Engineer: The target is the CinA C-terminal domain-containing protein from an Oscillospiraceae bacterium.

Target sequence: MNNKTYETSAAAVALLKDNGFTVAVAESCTGGLLSSYLTAVPGVSAVYELGVTSYSCRIKNKILGVKEETLDAFGAVSENTAREMAEGVRQKAGSDIGLSVTGVAGPDDSEGHAPGLVFIAAADKGGTRVKKLNIDPINRETVRETAVKAVLELLIKTVEEVAK

Starting minibinder: GIDDIDQSALERRFLAKLLVDRDGKLDSYVFYADAPGARDRVIAKARELVREARPSDRLRIILVMELASGREIRQVLVER

The two are predicted to dock like this:
């Protein structure tokens, strides 16, 4: 576990607790690593509702409600899919915030995309922020780790904006 | 410029990012700053982005580096 990423996770959990907000996460390429960093923080059970790791388009549709037309038109690795994953997990959990991450960790391409293309999103009552990342694809582990750090940073920013 | 990226500024960093605005189209490129060859890859990517932009594109590329303290340093590499 990376110390800097853990510190970011601890900061995010503290912010959630301080504001009385709950969070749920929808992962793909990170494979549960985002949930692992969040749940490593003592006391996270007060704010963490649900983690879903969805690897297939079918499960993204069935469990998270990602629309078939979104998957058909844009693929699993897209801004549109990341948005719907975050919104879907938020609705499923009834949480204040829903997070998503979908992308290509590598070493193989996916949907014609090279490793390092990752979309992250944070959904709340006011809407959904989506960010496109082009992560330096040193290796699968680095892409996954970097994506988790970025989602945690987006979570912090989202809590700060909602709390205003 | 691109060639002015401070090697010592990349030391003791977790992430480095290139924030790119090309005619209003926003992208970010994220590098693991302490990985071997990270400085060279940041430079190479920034140069590639300049080559790929059309001469008529408005282009801004900002390097963002996270300090150990969590504070960020920003450096404008390209602005036209």
């Amino acid at each position: 576990m990376n110390n800097k990423t853990y510190e970011t996770s601890a900061a995010a959990v503290a912010l959630l607790k301080d504001n009385g907000f709950t969070v749920a996460v929808a992962e793909s390429c990170t494979g549960g690593l985002l949930s692992s960093y969040l749940t490593a923080v003592p006391g996270v059970s007060a704010v963490y509702e649900l983690g879903v790791t969805s690897y297939s388009c079918r499960i993204k549709n069935k469990i998270l409600g990602v629309k078939e037309e979104t998957l058909d038109a844009f693929g699993a690795v897209s801004e549109n899919t990341a948005r719907e994953m975050a919104e879907g997990v938020r609705q499923k959990a009834g949480s204040d915030i829903g997070l998503s991450v979908t992308g290509v960790a590598g070493p193989d391409d996916s949907e014609g995309h090279a490793p390092g293309l990752v979309f992250i999103a944070a959904a709340d009552k006011g809407g959904t922020r989506v960010k496109k990342l082009n992560i330096d694809p040193i290796n699968r582990e680095t892409v996954r780790e970097t994506a988790v750090k970025a989602v945690l940073e987006l979570l912090i920013k989202t809590v700060e904006e909602v709390a205003k | 410029g691109i060639d002015d990226i401070d090697q010592s500024a990349l030391e003791r960093r977790f992430l480095a990012k290139l924030l790119v605005d090309r005619d209003g189209k926003l992208d970010s490129y994220v590098f693991y700053a302490d990985a071997p060859g990270a400085r060279d890859r940041v430079i190479a990517k920034a140069r590639e982005l300049v080559r790929e932009a059309r001469p008529s594109d408005r282009l801004r590329i900002i390097l963002v580096m996270e300090l150990a303290s969590g504070r960020e340093i920003r450096q404008v590499l390209v602005e036209r």

Analyst: All structures here are computed, so every effect on binding is a prediction rather than a measurement.

Engineer: Where does the binder mutation A68->P land relative to the starting design?

Analyst: Below it in predicted binding. A68 sits in a loop and makes a backbone hydrogen bond to the target's K4. The proline variant has no reliable pose, so the contacts leave the drop unexplained. The start remains the current lead.

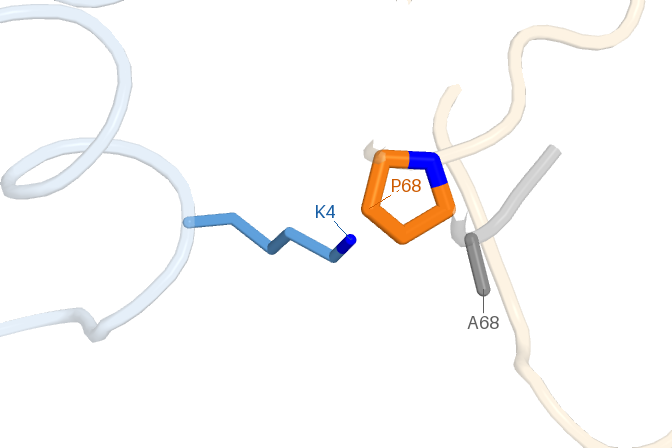
A68->P overlaid on the earlier pose near target K4, with the old side chain gray, the new one orange and the target blue. These views use one predicted model apiece and draw its polar contacts as dashes; the description keeps to bonds found in a majority of the models.

Engineer: Does V30->N lose or gain affinity?

Analyst: It is predicted to lose affinity and is dropped. V30, in the binder's second strand, pairs its backbone with target N134 and D136 and rests against I135 and T146. Asparagine's placement is uncertain, but a polar amide probably suits that packing and the strand less well than valine.

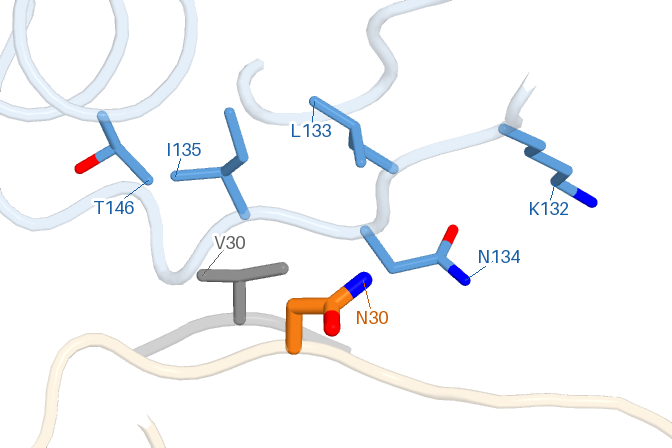
V30->N with target L133, N134, I135 and T146.

Engineer: Label S28->G as a gain, a loss or neutral for binding.

Analyst: A predicted loss, so serine stays. S28, also in the second strand, makes backbone hydrogen bonds with target N134. Glycine could make those in principle, but the variant settles into no clear pose. Its flexibility may weaken the strand pairing.

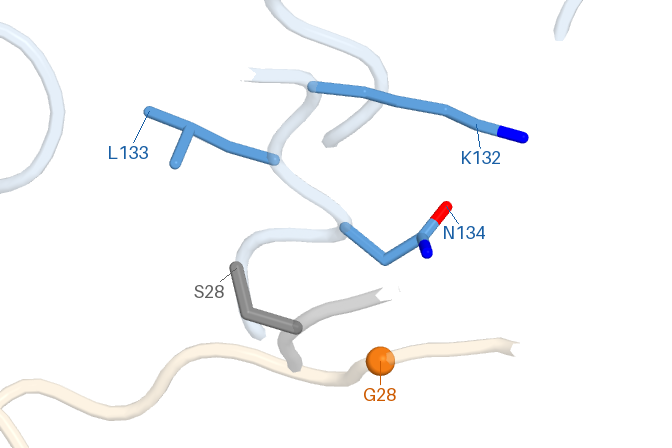
S28->G with target K132, L133 and N134.

Engineer: Could F14->Y cost the binder some of its grip?

Analyst: No, the modelled grip stays about as before, and the current lead is unchanged. F14, in the first strand, lies against target N2, K4 and K149. Tyrosine keeps the aromatic ring, which may explain the tolerance, though its own contacts are uncertain.

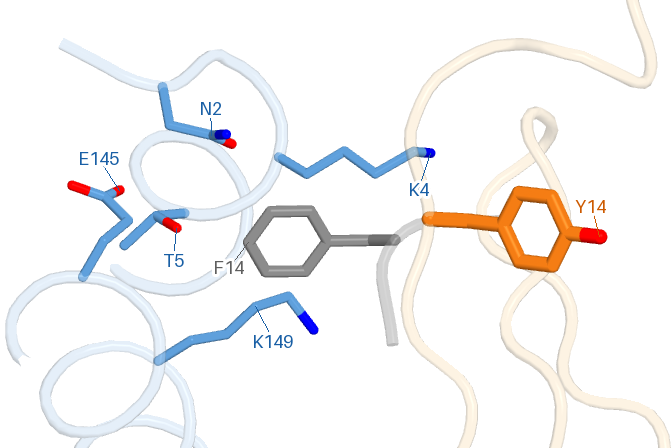
F14->Y with target N2, K4, T5, E145 and K149.

Engineer: Would a variant with Y29->S, V30->K and A68->W outcompete the current lead?

Analyst: No, it is expected to lose, and none is kept. Binder Y29 touches target N134, V30 meets target I135 and T146, and A68 bonds to target K4. The variant cannot be placed reliably. Putting a charge where valine packs could hurt, but this step cannot separate the three mutations.

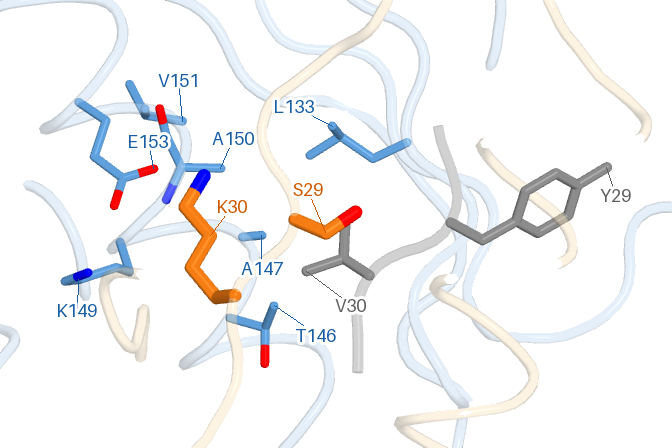
V30->K and Y29->S overlaid on the earlier pose, with target L133, T146, K149 and E153.

Engineer: Where does L15->K land against the current lead?

Analyst: Below it in computed binding, so leucine stays. L15, in the first strand, leans on target K149. No dependable pose emerges for the variant. Leucine plausibly suits the hydrocarbon stem of K149, whereas another lysine would bring like charges together.

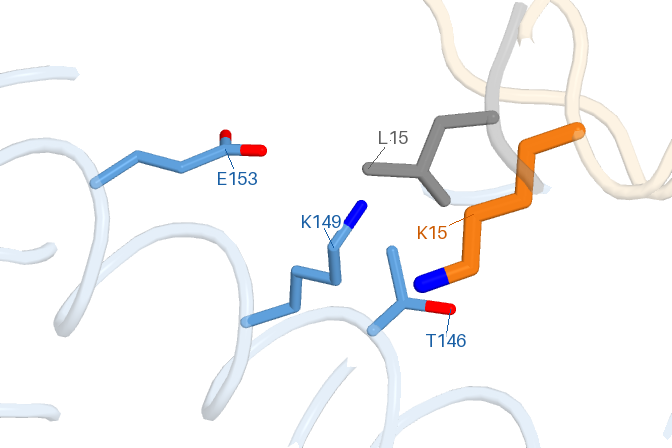
L15->K with target T146, K149 and E153.

Engineer: Does combining R13->S, F14->L and S28->E lose or gain affinity?

Analyst: It gains a great deal of predicted affinity and becomes the current lead. Binder E28 keeps the backbone bonds to target N134, adds a salt bridge with K131 and packs against L133. In the binder, loop position 13 has no steady contact before or after, and L14 gives up the contacts phenylalanine made. Glutamate's reach and charge offer a likely explanation, but no variant isolates it.

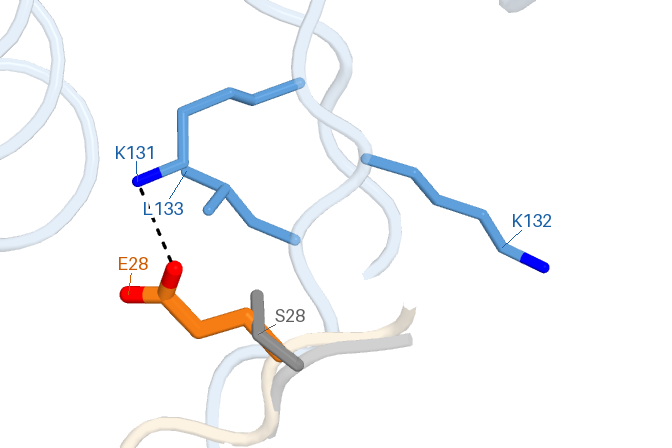
S28->E with target K131, K132 and L133.

Engineer: On that new lead, is K17->P with Y29->L and A68->P a gain, a loss or neutral?

Analyst: A large predicted loss, so the set is discarded. K17, in the binder's first strand, forms a salt bridge with target E153, while the other two positions contact target N134 and K4. The new arrangement is unresolved. Proline at 17 removes the charge and could distort the strand, though the other mutations may contribute.

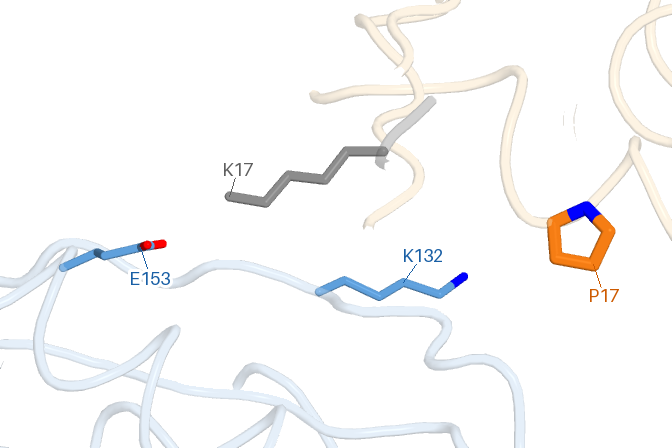
K17->P overlaid on the earlier pose, with target K132 and E153.

Engineer: Could A68->P alone loosen this lead's grip?

Analyst: No, the predicted grip is about the same, and alanine is retained. Proline preserves the backbone hydrogen bond to target K4. The same mutation hurt the starting design, so its effect appears to depend on the rest of the binder.

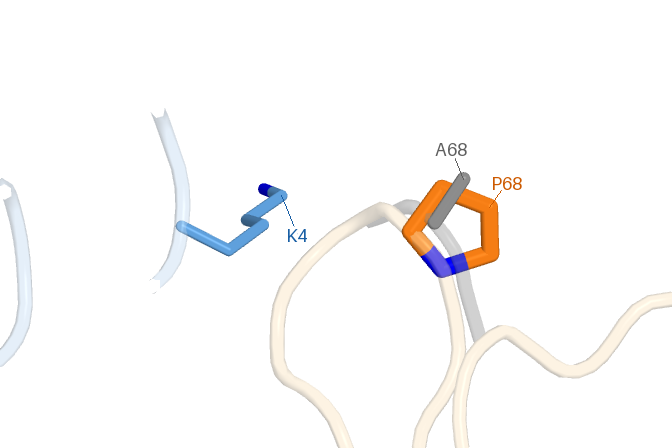
A68->P with target K4.

Engineer: Would K17->R, Y29->E and Y32->K together outcompete the current lead?

Analyst: No, they are predicted to lose by a wide margin and are left out. In the lead, K17 pairs with target E153, Y29 touches target N134, and loop residue Y32 rests on target T142. The variant has no trustworthy pose. Arginine keeps the positive charge, so exchanging two aromatic rings for charged groups may be the greater cost, but that is inference.

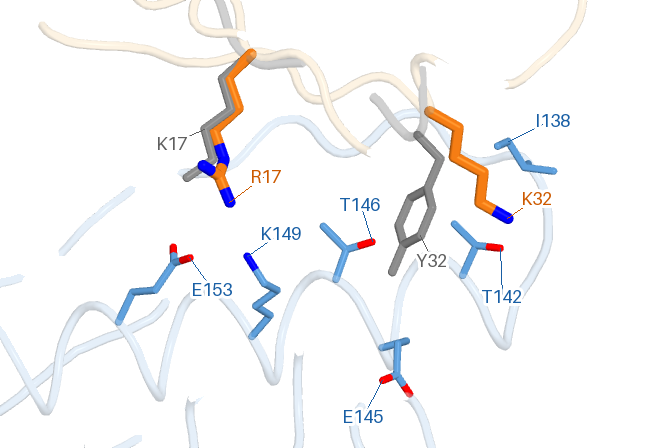
K17->R and Y32->K overlaid on the earlier pose, with target T142, E145, K149 and E153.

Engineer: Where does L15->D land?

Analyst: Far below the current lead in predicted binding, so it is rejected. Binder L15 only grazes target K149 here, and aspartate's contacts are unknown, so the contacts hardly explain so large a drop. Since lysine also hurt, this strand position probably prefers a nonpolar side chain to either charge.

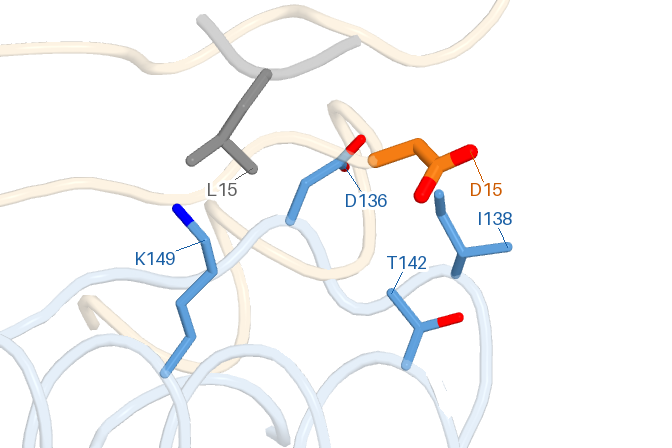
L15->D overlaid on the earlier pose, with target D136, I138, T142 and K149.

Engineer: Does E66->D lose or gain affinity?

Analyst: It makes a large predicted gain and becomes the current lead. E66, in the binder's third strand, has a salt bridge with target K149 but lies near the like-charged E153. The shorter aspartate loses the bridge and packs against E153, with the charges still close. Meanwhile, binder Y32 gains packing against target E145 and K149. Releasing K149 may let the surrounding surfaces fit better.

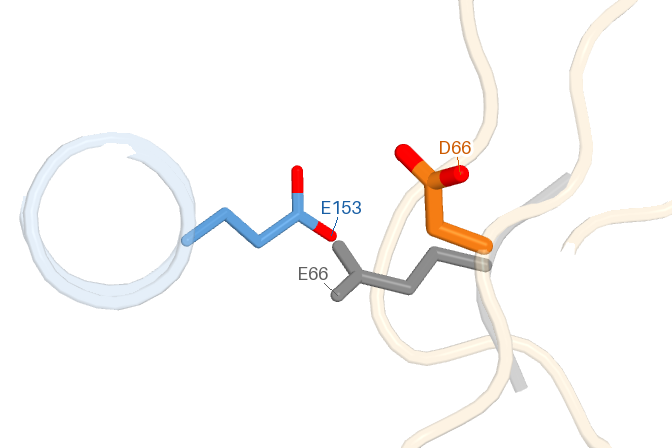
E66->D beside target E153, with the old binder overlaid on the new pose.

Engineer: Label L14->I, L15->T and Y29->E, made together on that lead, as gain, loss or neutral.

Analyst: A large computed loss, and the lead stands. Binder L14 now nestles against target K4, T8, K149 and E153, with a backbone hydrogen bond to K149. L15 covers target K149, A150 and E153, and Y29 still meets target N134. The variant's pose is uncertain. Branching close to the backbone might spoil the leucines' fit, but the tyrosine's loss could matter too.

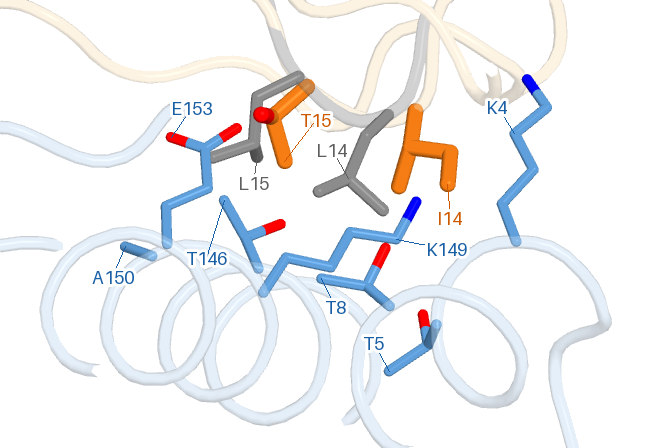
L14->I and L15->T overlaid on the earlier pose, with target K4, T8, K149, A150 and E153.

Engineer: Could F31->K, D34->N and A68->V cost some grip?

Analyst: Yes, the modelled grip loosens sharply, so none carries forward. Binder F31, in the second strand, lies against target D136. Loop residue D34 hydrogen-bonds to target N2 and forms salt bridges with K4 and K149, while A68 only brushes target K4, E7 and T8. The new contacts cannot be assigned. Neutralizing D34 would remove its salt bridges, though its share of the loss is unknown.

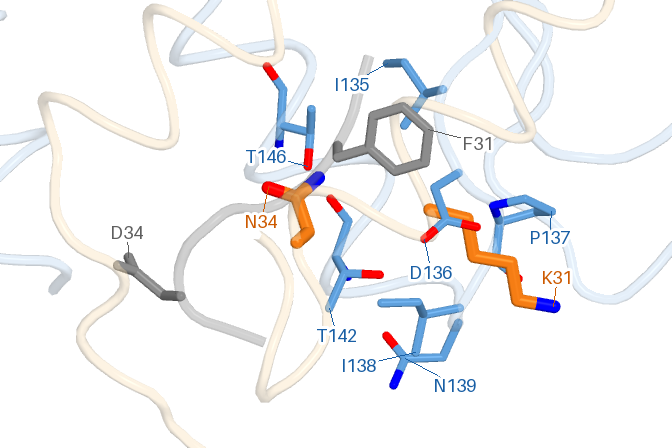
D34->N and F31->K overlaid on the earlier pose, with target D136, I138, T142 and T146.

Engineer: Would E11->D outcompete the current lead?

Analyst: No, it is expected to lose heavily, so glutamate stays. E11, in the binder's first helix, makes a backbone hydrogen bond to target K4, which aspartate scarcely reaches. Binder L14 also loses its packing with target T8 and its backbone bond to K149, and Y32 loses its packing with target K149. Shortening one side chain seems to shift the neighboring interface.

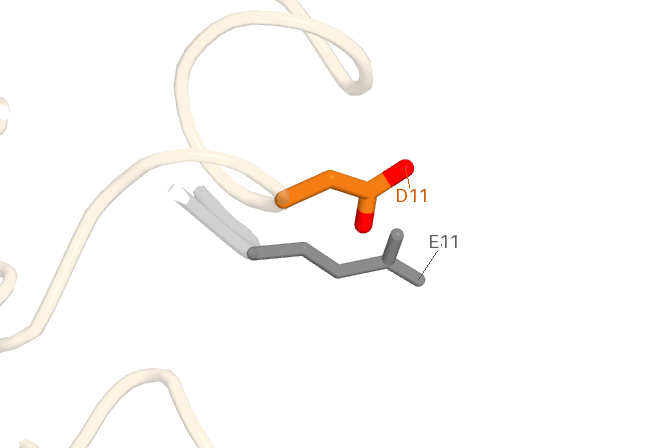
Close-up of the binder mutation E11->D.

Engineer: Which design ranks best overall?

Analyst: The one carrying R13->S, F14->L, S28->E and E66->D. Its predicted binding is far better than the start's, and its interface is modelled with confidence.

Its sequence: GIDDIDQSALERSLLAKLLVDRDGKLDEYVFYADAPGARDRVIAKARELVREARPSDRLRIILVMDLASGREIRQVLVER

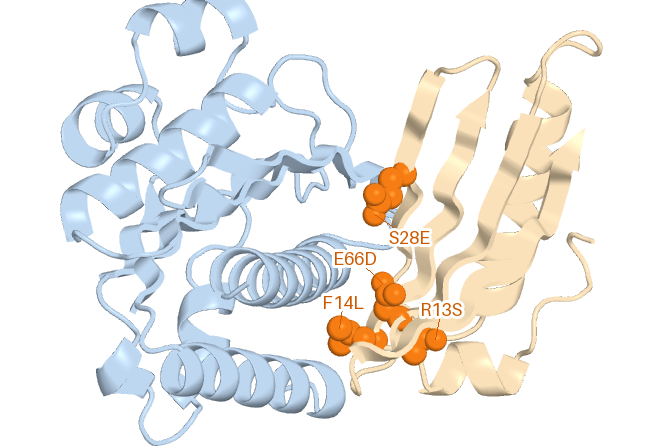
The final complex, with the target pale blue, the binder pale orange and side chains that differ from the start as orange spheres.

Engineer: What does this target want from a binder?

Analyst: The predictions favor a strand that pairs with the target backbone at N134 and D136. Along it, the best design has an acidic E28 reaching target K131, a nonpolar V30 against target L133, I135 and T146, and aromatics at 29 and 31. Binder L14, L15 and Y32 cover the target helix around K149. Complementary charges surround this packing: binder K17 with target E153, D34 with target K4 and K149, and R41 with target D136. Several of these preferences rest only on contacts or grouped mutations.

Length matters as well, with glutamate favored at binder position 11 and aspartate at 66. The predictions argue against either charge at 15, asparagine at 30, glycine at 28, and combinations that strip away the interface's aromatic rings and salt bridges.